Designing a nanobody against ABHD10

A surface that mixes acidic side chains, exposed backbone and hydrophobic groups is a demanding one to bind: a partner has to cover the greasy parts while replacing the water that the polar parts give up. The site considered here, on the Hyphomicrobiales protein annotated as mitochondrial palmitoyl-protein thioesterase ABHD10, poses this problem to a 119-residue nanobody. All structures and binding changes below are computed by a model, not measured.

Target sequence: MDDTAPTFMEAEGDRIAVRHRAGGAPGIVWLGGYRSDMKGTKAEALDQWAEAGGRAYTRHDYSGHGESGGEFRDGTISRWLGQSLVVLRRFTEGPQILVGSSMGAWIALRMIQELQKAGEGSRIGGLLLLAPAPDFTSDLMEPQLTDALRQDLATRGYIEEHSEYSPEPNIYTRALFEDGARNRVLLGLIDTHCPVHILQGMADPDVPYTHALKLVEHLPADDVTLSLIRDGDHRLSRPQDLAMMIGALEGLVERTR

Starting nanobody: QWQLVESGGGLVQAGGSLRLSCTASGFTGRIYTMGWYRQTAGNEREWVAFITDDGRAIYADSVKGRFTISRDNAKNTVYLQMNSLKPEDTAVYYCAAMVKGIFTTEEYWGQGTPVTVSS

Folding the sequences together gives this model.
Amino acid sequence: MDDTAPTFMEAEGDRIAVRHRAGGAPGIVWLGGYRSDMKGTKAEALDQWAEAGGRAYTRHDYSGHGESGGEFRDGTISRWLGQSLVVLRRFTEGPQILVGSSMGAWIALRMIQELQKAGEGSRIGGLLLLAPAPDFTSDLMEPQLTDALRQDLATRGYIEEHSEYSPEPNIYTRALFEDGARNRVLLGLIDTHCPVHILQGMADPDVPYTHALKLVEHLPADDVTLSLIRDGDHRLSRPQDLAMMIGALEGLVERTR
Amino acid sequence: QWQLVESGGGLVQAGGSLRLSCTASGFTGRIYTMGWYRQTAGNEREWVAFITDDGRAIYADSVKGRFTISRDNAKNTVYLQMNSLKPEDTAVYYCAAMVKGIFTTEEYWGQGTPVTVSS
């Protein structure tokens, strides 16, 4: 039963919803994607796996997402990073495996960098990165901007993307792009000091699989595994995808001991 | 509202041919990719063939050389010519469209058209 009410905490003026399952080490931390929430298919599959195995598991909604407070338009990579660090510090102990999906993989990489600067690098024992989108504002979105969209960002401060699935458009702000530029990780080598496993769909229409190859080029450690799923999409949420995710996570748990 | 309408399914003898079509209507975004999945009872849908709006086609290995996908952008219609059909091609064939926004792509599905290949 995963319908329990979340715990709320304050992080930098935002009310953040957290779901924490106590259990054995290493713990697992879920980091969701842009406009996602912590009750999605993959996050729920991890909760079921953690319950069955007695594993500690922590997830949260960023400000402006899911059950958390704050406005989506006020969100930046830095703001969501700060919230994720507070969640890790307040709800977890010892080494954690970070499972980051899309934007959440970018957040995970930034979290490692910040924890290392603070002398807390041992708090991260492994990374499982799903369809990783590090630097997506600079590397994936900006090349797709037309002159008209650049004008809208400059004059209105945001652009809208309409969706047939939702009555509300996707909003992308100038602040998000500017802050994203300050959070880039693909400028040099990323030394994680832990095992890294990347799962990437080759049919992903939003994050080209070549972006995952680029990320691998920035990871100097010998313990980096990239799994390419020929027919995998951006969601990686089919039963076979979930089985691969769980298998990869179990491998990381073994190596993190 | 949006629709993906399949036609052309049916019963055919092994070695025979069928031509499926699918027409998309009511989408506000750009239909970047159209194509086909198929599903047998008790199994996951599997990728068959897709074609982009600039005409680039890709095929699953199991159908390469036997199936041909083509597209008429003016009519928002995709066709699947299925030749040299085998009993293992028996499935429900689903039209799919990938509709591109500015940054994100969403996938839409038709109701499916059954194809039965008798031995």

Numbering runs sequentially along each chain and follows no antibody scheme. Each mutant is made from the template, meaning the best design so far. The first template is the starting nanobody, which the model cannot place on the target with confidence.

The first mutant carries F103H in CDR3, where the binder's Phe103 has no contacts that can yet be trusted. Predicted binding is weaker, and the edit is dropped. Histidine is smaller and more polar, but with neither pose reliable, no structural reason can be given.

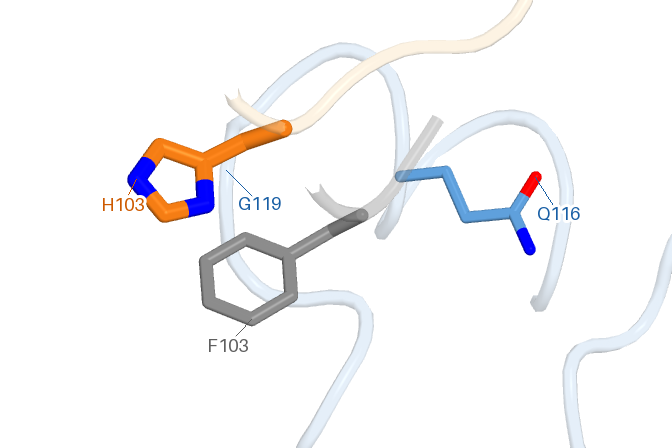
F103H near target Gln116 and Gly119, with the old binder laid onto the new pose, the old side chain gray, the new one orange and target residues blue. Here and below, any dashes link polar atoms that lie close in one sampled model; the description keeps to bonds found in a majority of the models.

G101E and I102N put an acid and an amide at two CDR3 positions that likewise lack defined partners. This mutant is expected to be a weaker binder, so the template stays. Its placement remains uncertain, leaving the result unexplained.

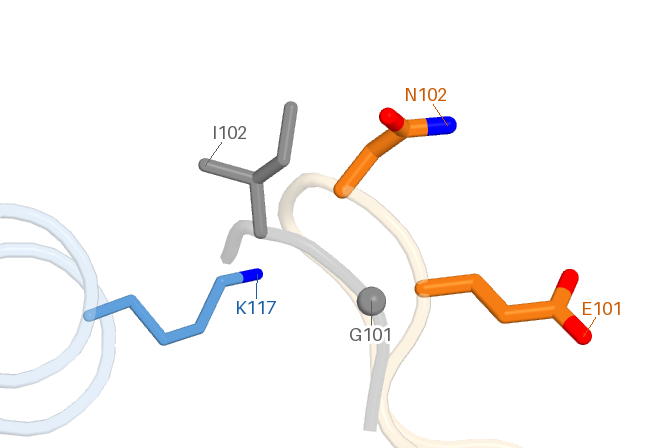
G101E and I102N near target Lys117, with the old binder laid onto the new pose.

G101R and T105S replace the binder's Gly101 and Thr105, neither of which has settled contacts. Predicted affinity is higher, and both edits enter the template. A defined pose now appears. Arg101 forms a salt bridge with target Glu161, lies against Ser163 and hydrogen bonds to the His162 backbone. Ser105 rests on target Pro205 and hydrogen bonds to Asp206. A cation and a small hydroxyl plausibly suit these acidic stretches, though this mutant cannot divide the credit between them.

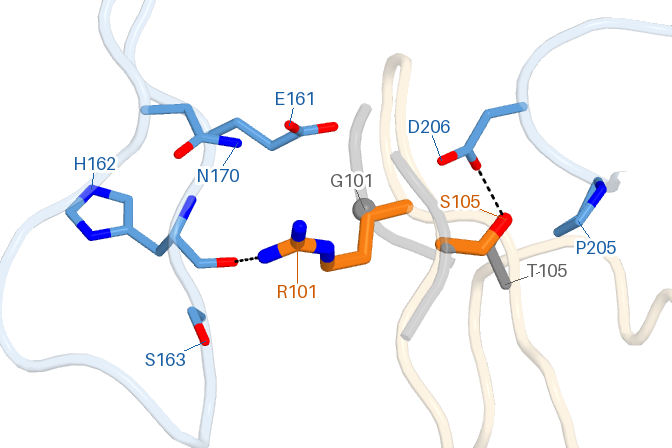
G101R and T105S with target Glu161, His162, Ser163, Pro205 and Asp206.

R101N and F103I alter that arginine and the binder's Phe103, whose ring now sits among target Met141, Gln144, Leu145 and Tyr172 while its backbone bonds to Glu161. The pair is predicted to destabilize the complex greatly and is discarded. No dependable pose survives. Losing the charge, the aromatic ring or both could be responsible.

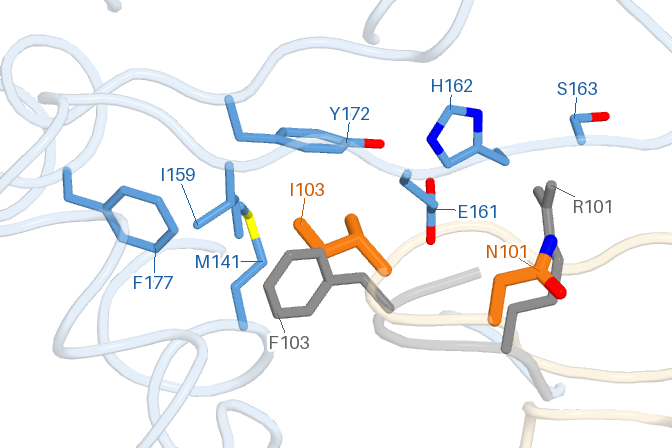
R101N and F103I with target Met141, Glu161, His162, Ser163 and Tyr172.

F103Y adds a hydroxyl to the same ring, while E106Q neutralizes the binder's Glu106, which touches target Tyr165 and hydrogen bonds to Ser163 and the Glu164 backbone. Predicted binding is far weaker, and neither edit is kept. Again the model cannot settle on a pose, and the two effects cannot be separated here.

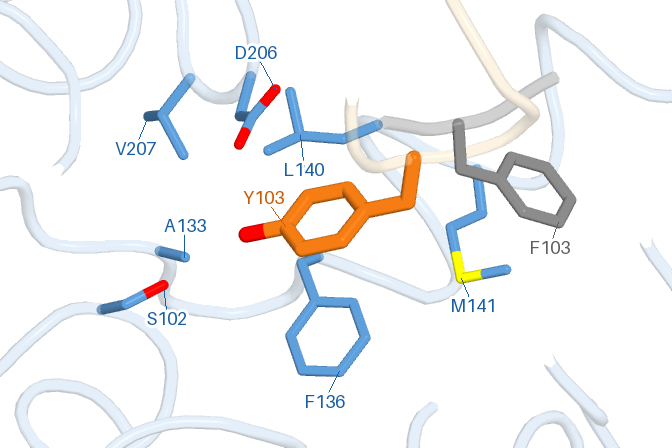
F103Y in the double mutant, with target Phe136, Leu140, Met141 and Asp206.

F103Y alone changes only the ring that lies against target Met141, Gln144, Leu145 and Tyr172. Predicted affinity is much lower, so Phe103 stays. One added hydroxyl is enough to unsettle the pose, probably because this largely hydrophobic patch lacks the room or a polar partner for it. The previous result therefore says little about E106Q.

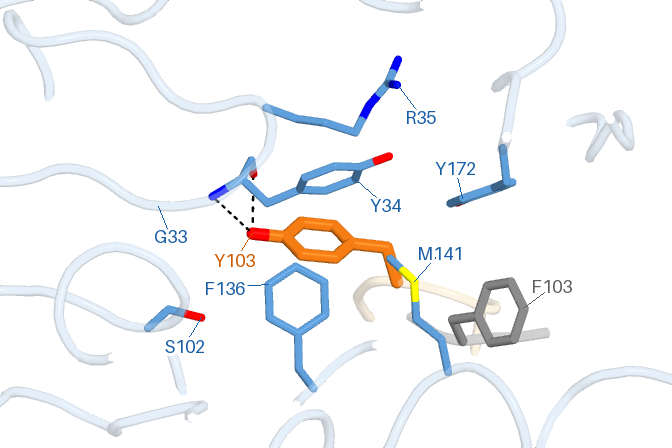
F103Y alone, with target Tyr34, Phe136, Met141 and Tyr172.

In CDR1, Y32F removes the hydroxyl from Tyr32, which contacts target Pro205. The mutant is predicted to bind more tightly and becomes the template. Phe32 covers target Ala203 and Asp204 as well as Pro205, suggesting that the plain ring settles more easily against this loop.

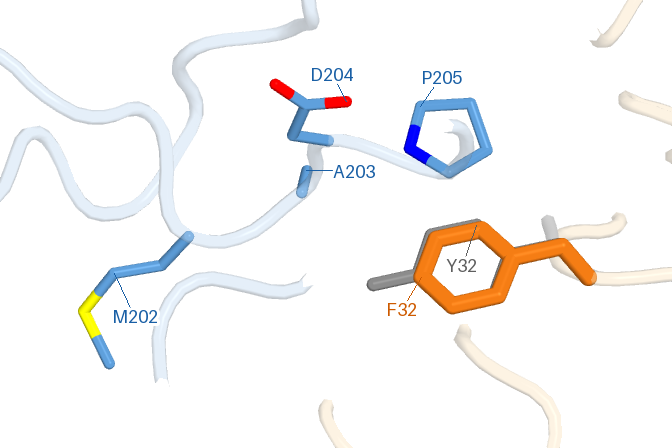
Y32F with target Met202, Ala203, Asp204 and Pro205.

R101G returns the binder's Arg101, the partner of target Glu161, His162 and Ser163, to its starting identity. The result is expected to be a much weaker binder, and the arginine is retained. Glycine only grazes Glu161. Since Ser105 is still present, this isolates the value of Arg101, which probably comes from its salt bridge and hydrogen bond, although glycine may also loosen the loop.

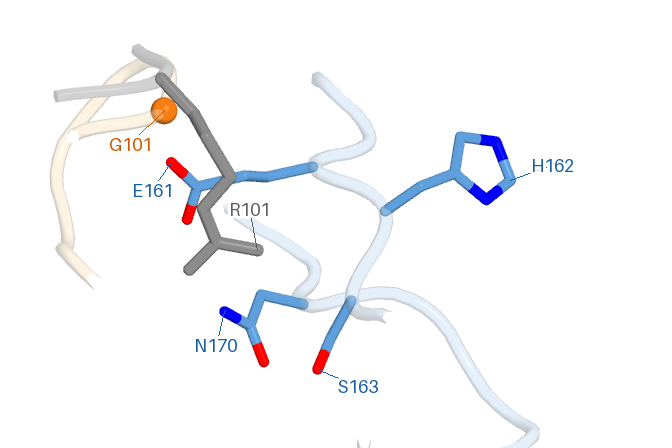
R101G with target Glu161, His162, Ser163 and Asn170.

I58S changes a CDR2 isoleucine that leans on target Asp231. The edit is predicted to stabilize the complex and is carried forward. Ser58 hydrogen bonds to Asp231, and a hydroxyl is likely a better neighbor for a carboxylate than a hydrocarbon is.

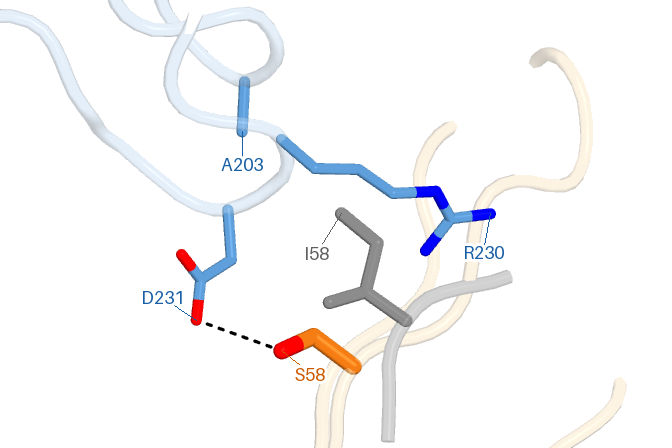
I58S with target Ala203, Arg230 and Asp231.

R56M and I102K come together. The binder's Arg56 contacts target Met202 and hydrogen bonds to its backbone, while Ile102 lies against target Leu149 and Glu161. This mutant is predicted to bind far more weakly and is set aside. Met56 still touches Met202 but lacks the hydrogen bond. Lys102 reaches the backbone of target Gln144, and despite some new packing elsewhere, Arg101 loses its salt bridge to Glu161. Either lost polar interaction could contribute.

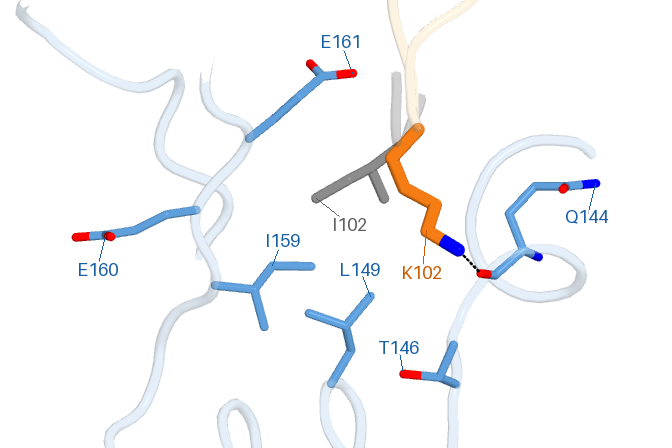
I102K with target Gln144, Leu149, Ile159 and Glu161.

F50P and T52V change two CDR2 residues: Phe50, which contacts target Ala203 and Asp231, and Thr52, which just brushes Ala203. Predicted binding is stronger, and the template takes both edits. Pro50 makes no persistent contact with the target, and Val52 is as marginal as the threonine was. The contacts do not explain this gain.

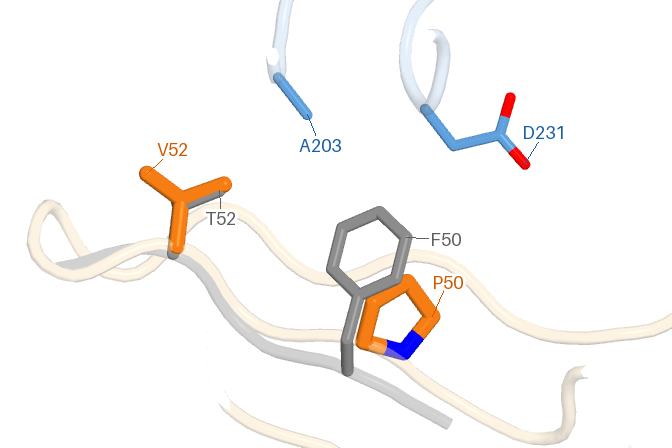
F50P and T52V with target Ala203 and Asp231.

F32Y restores the hydroxyl on the ring covering target Ala203 to Pro205, and E106S shortens the glutamate that engages target Ser163 to Tyr165. Predicted affinity is lower, leaving the template unchanged. Tyr32 keeps the same partners, but Ser106 hardly reaches Ser163 and Tyr165, and the Arg101 salt bridge is among the contacts lost. The shorter side chain is a plausible cause, though the earlier preference for Phe32 suggests that both edits may cost something.

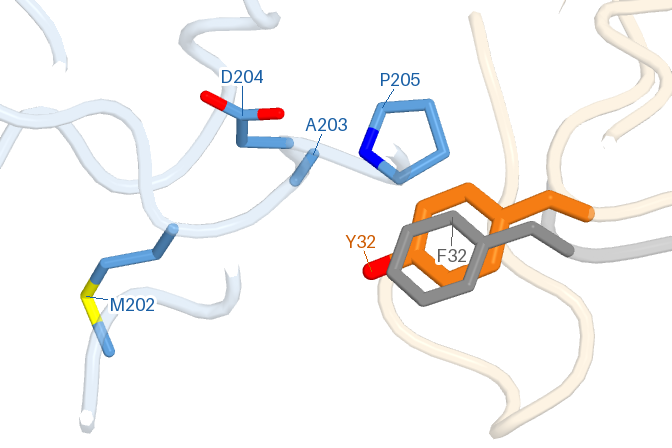
F32Y with target Met202, Ala203, Asp204 and Pro205.

I102L and T104G flank the binder's Phe103. Ile102 touches target Leu149 and Glu161, and Thr104 holds Glu161 through backbone and side-chain hydrogen bonds. Together the edits are predicted to destabilize the complex, and they are not adopted. The pose shifts: Leu102 meets target Gln144, Leu145 and Tyr172, Phe103 picks up target Tyr34 and Ala133, and Gly104 only skims Asp206. Arg101 loses its salt bridge and its bond to His162. The two original beta-branched residues may help keep CDR3 aligned with the target strand.

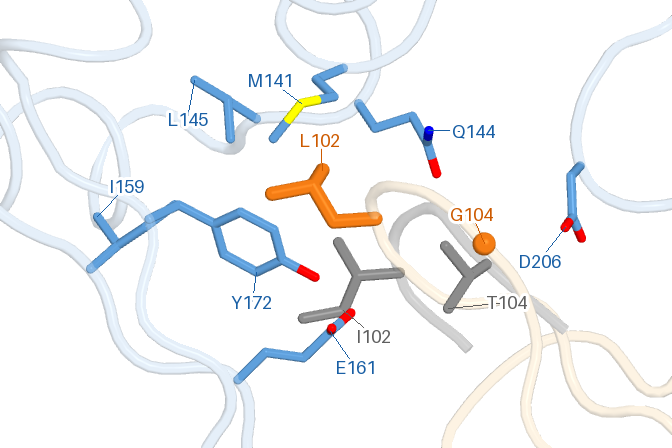
I102L and T104G with target Gln144, Leu145, Glu161, Tyr172 and Asp206.

I102S and F103M replace the isoleucine beside target Leu149 and the ring in the hydrophobic patch, which in this template also includes target Ile159. The mutant is predicted to bind more weakly, so the template stands. Ser102 keeps its backbone bond to Glu161 but loses its packing, whereas Met103 retains most of the ring's partners. The binder's Lys100 trades a hydrogen bond to target Pro205 for a salt bridge with Asp206. Reduced hydrophobic burial is a likely explanation, though neither edit is tested alone.

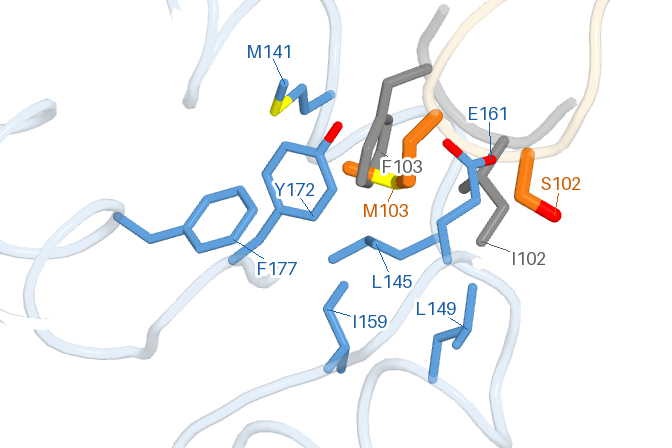
I102S and F103M with target Met141, Leu145, Leu149, Ile159, Glu161 and Tyr172.

The best design overall carries Y32F, F50P, T52V, I58S, G101R and T105S. Its predicted affinity is far higher than that of the starting nanobody, and its modelled interface is moderately confident.

Final nanobody: QWQLVESGGGLVQAGGSLRLSCTASGFTGRIFTMGWYRQTAGNEREWVAPIVDDGRASYADSVKGRFTISRDNAKNTVYLQMNSLKPEDTAVYYCAAMVKRIFTSEEYWGQGTPVTVSS

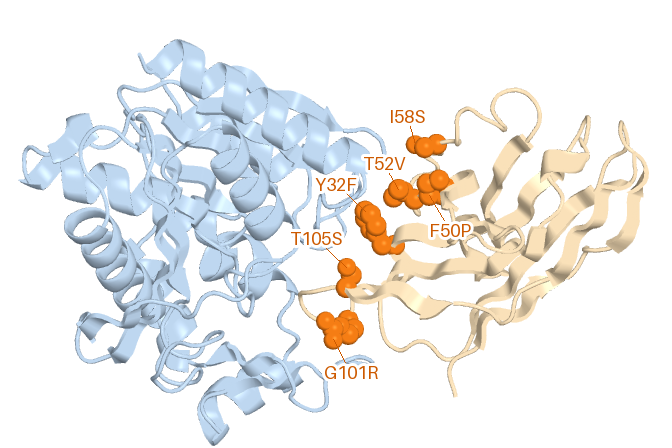
The whole final complex, with the target pale blue, the binder pale orange and side chains that differ from the start as orange spheres.

The predictions favor a binder whose CDR3 runs along the target strand at Glu161, with backbone hydrogen bonds from binder positions 102 to 104. Single edits give the clearest support to arginine at 101, paired with Glu161, and to phenylalanine at 103, set among target Met141, Leu145, Ile159 and Tyr172. Paired edits point less firmly to isoleucine at 102, threonine at 104, serine at 105 beside target Asp206, and glutamate at 106 reaching target Ser163 to Tyr165.

Outside CDR3, the model prefers phenylalanine at 32 over target Ala203 to Pro205, and Arg56 supplies a hydrogen bond to the backbone of target Met202. Serine is favored over isoleucine at 58, although its bond to target Asp231 is not among the final design's steady contacts. Pro50 and Val52 are favored as a pair, for reasons that remain unclear.

The changes to avoid, by these predictions, are a hydroxyl on the ring at 32 or 103, removal of Arg101, and combinations that pull this arginine away from Glu161. Extra contacts elsewhere do not rescue any mutant that loses that salt bridge.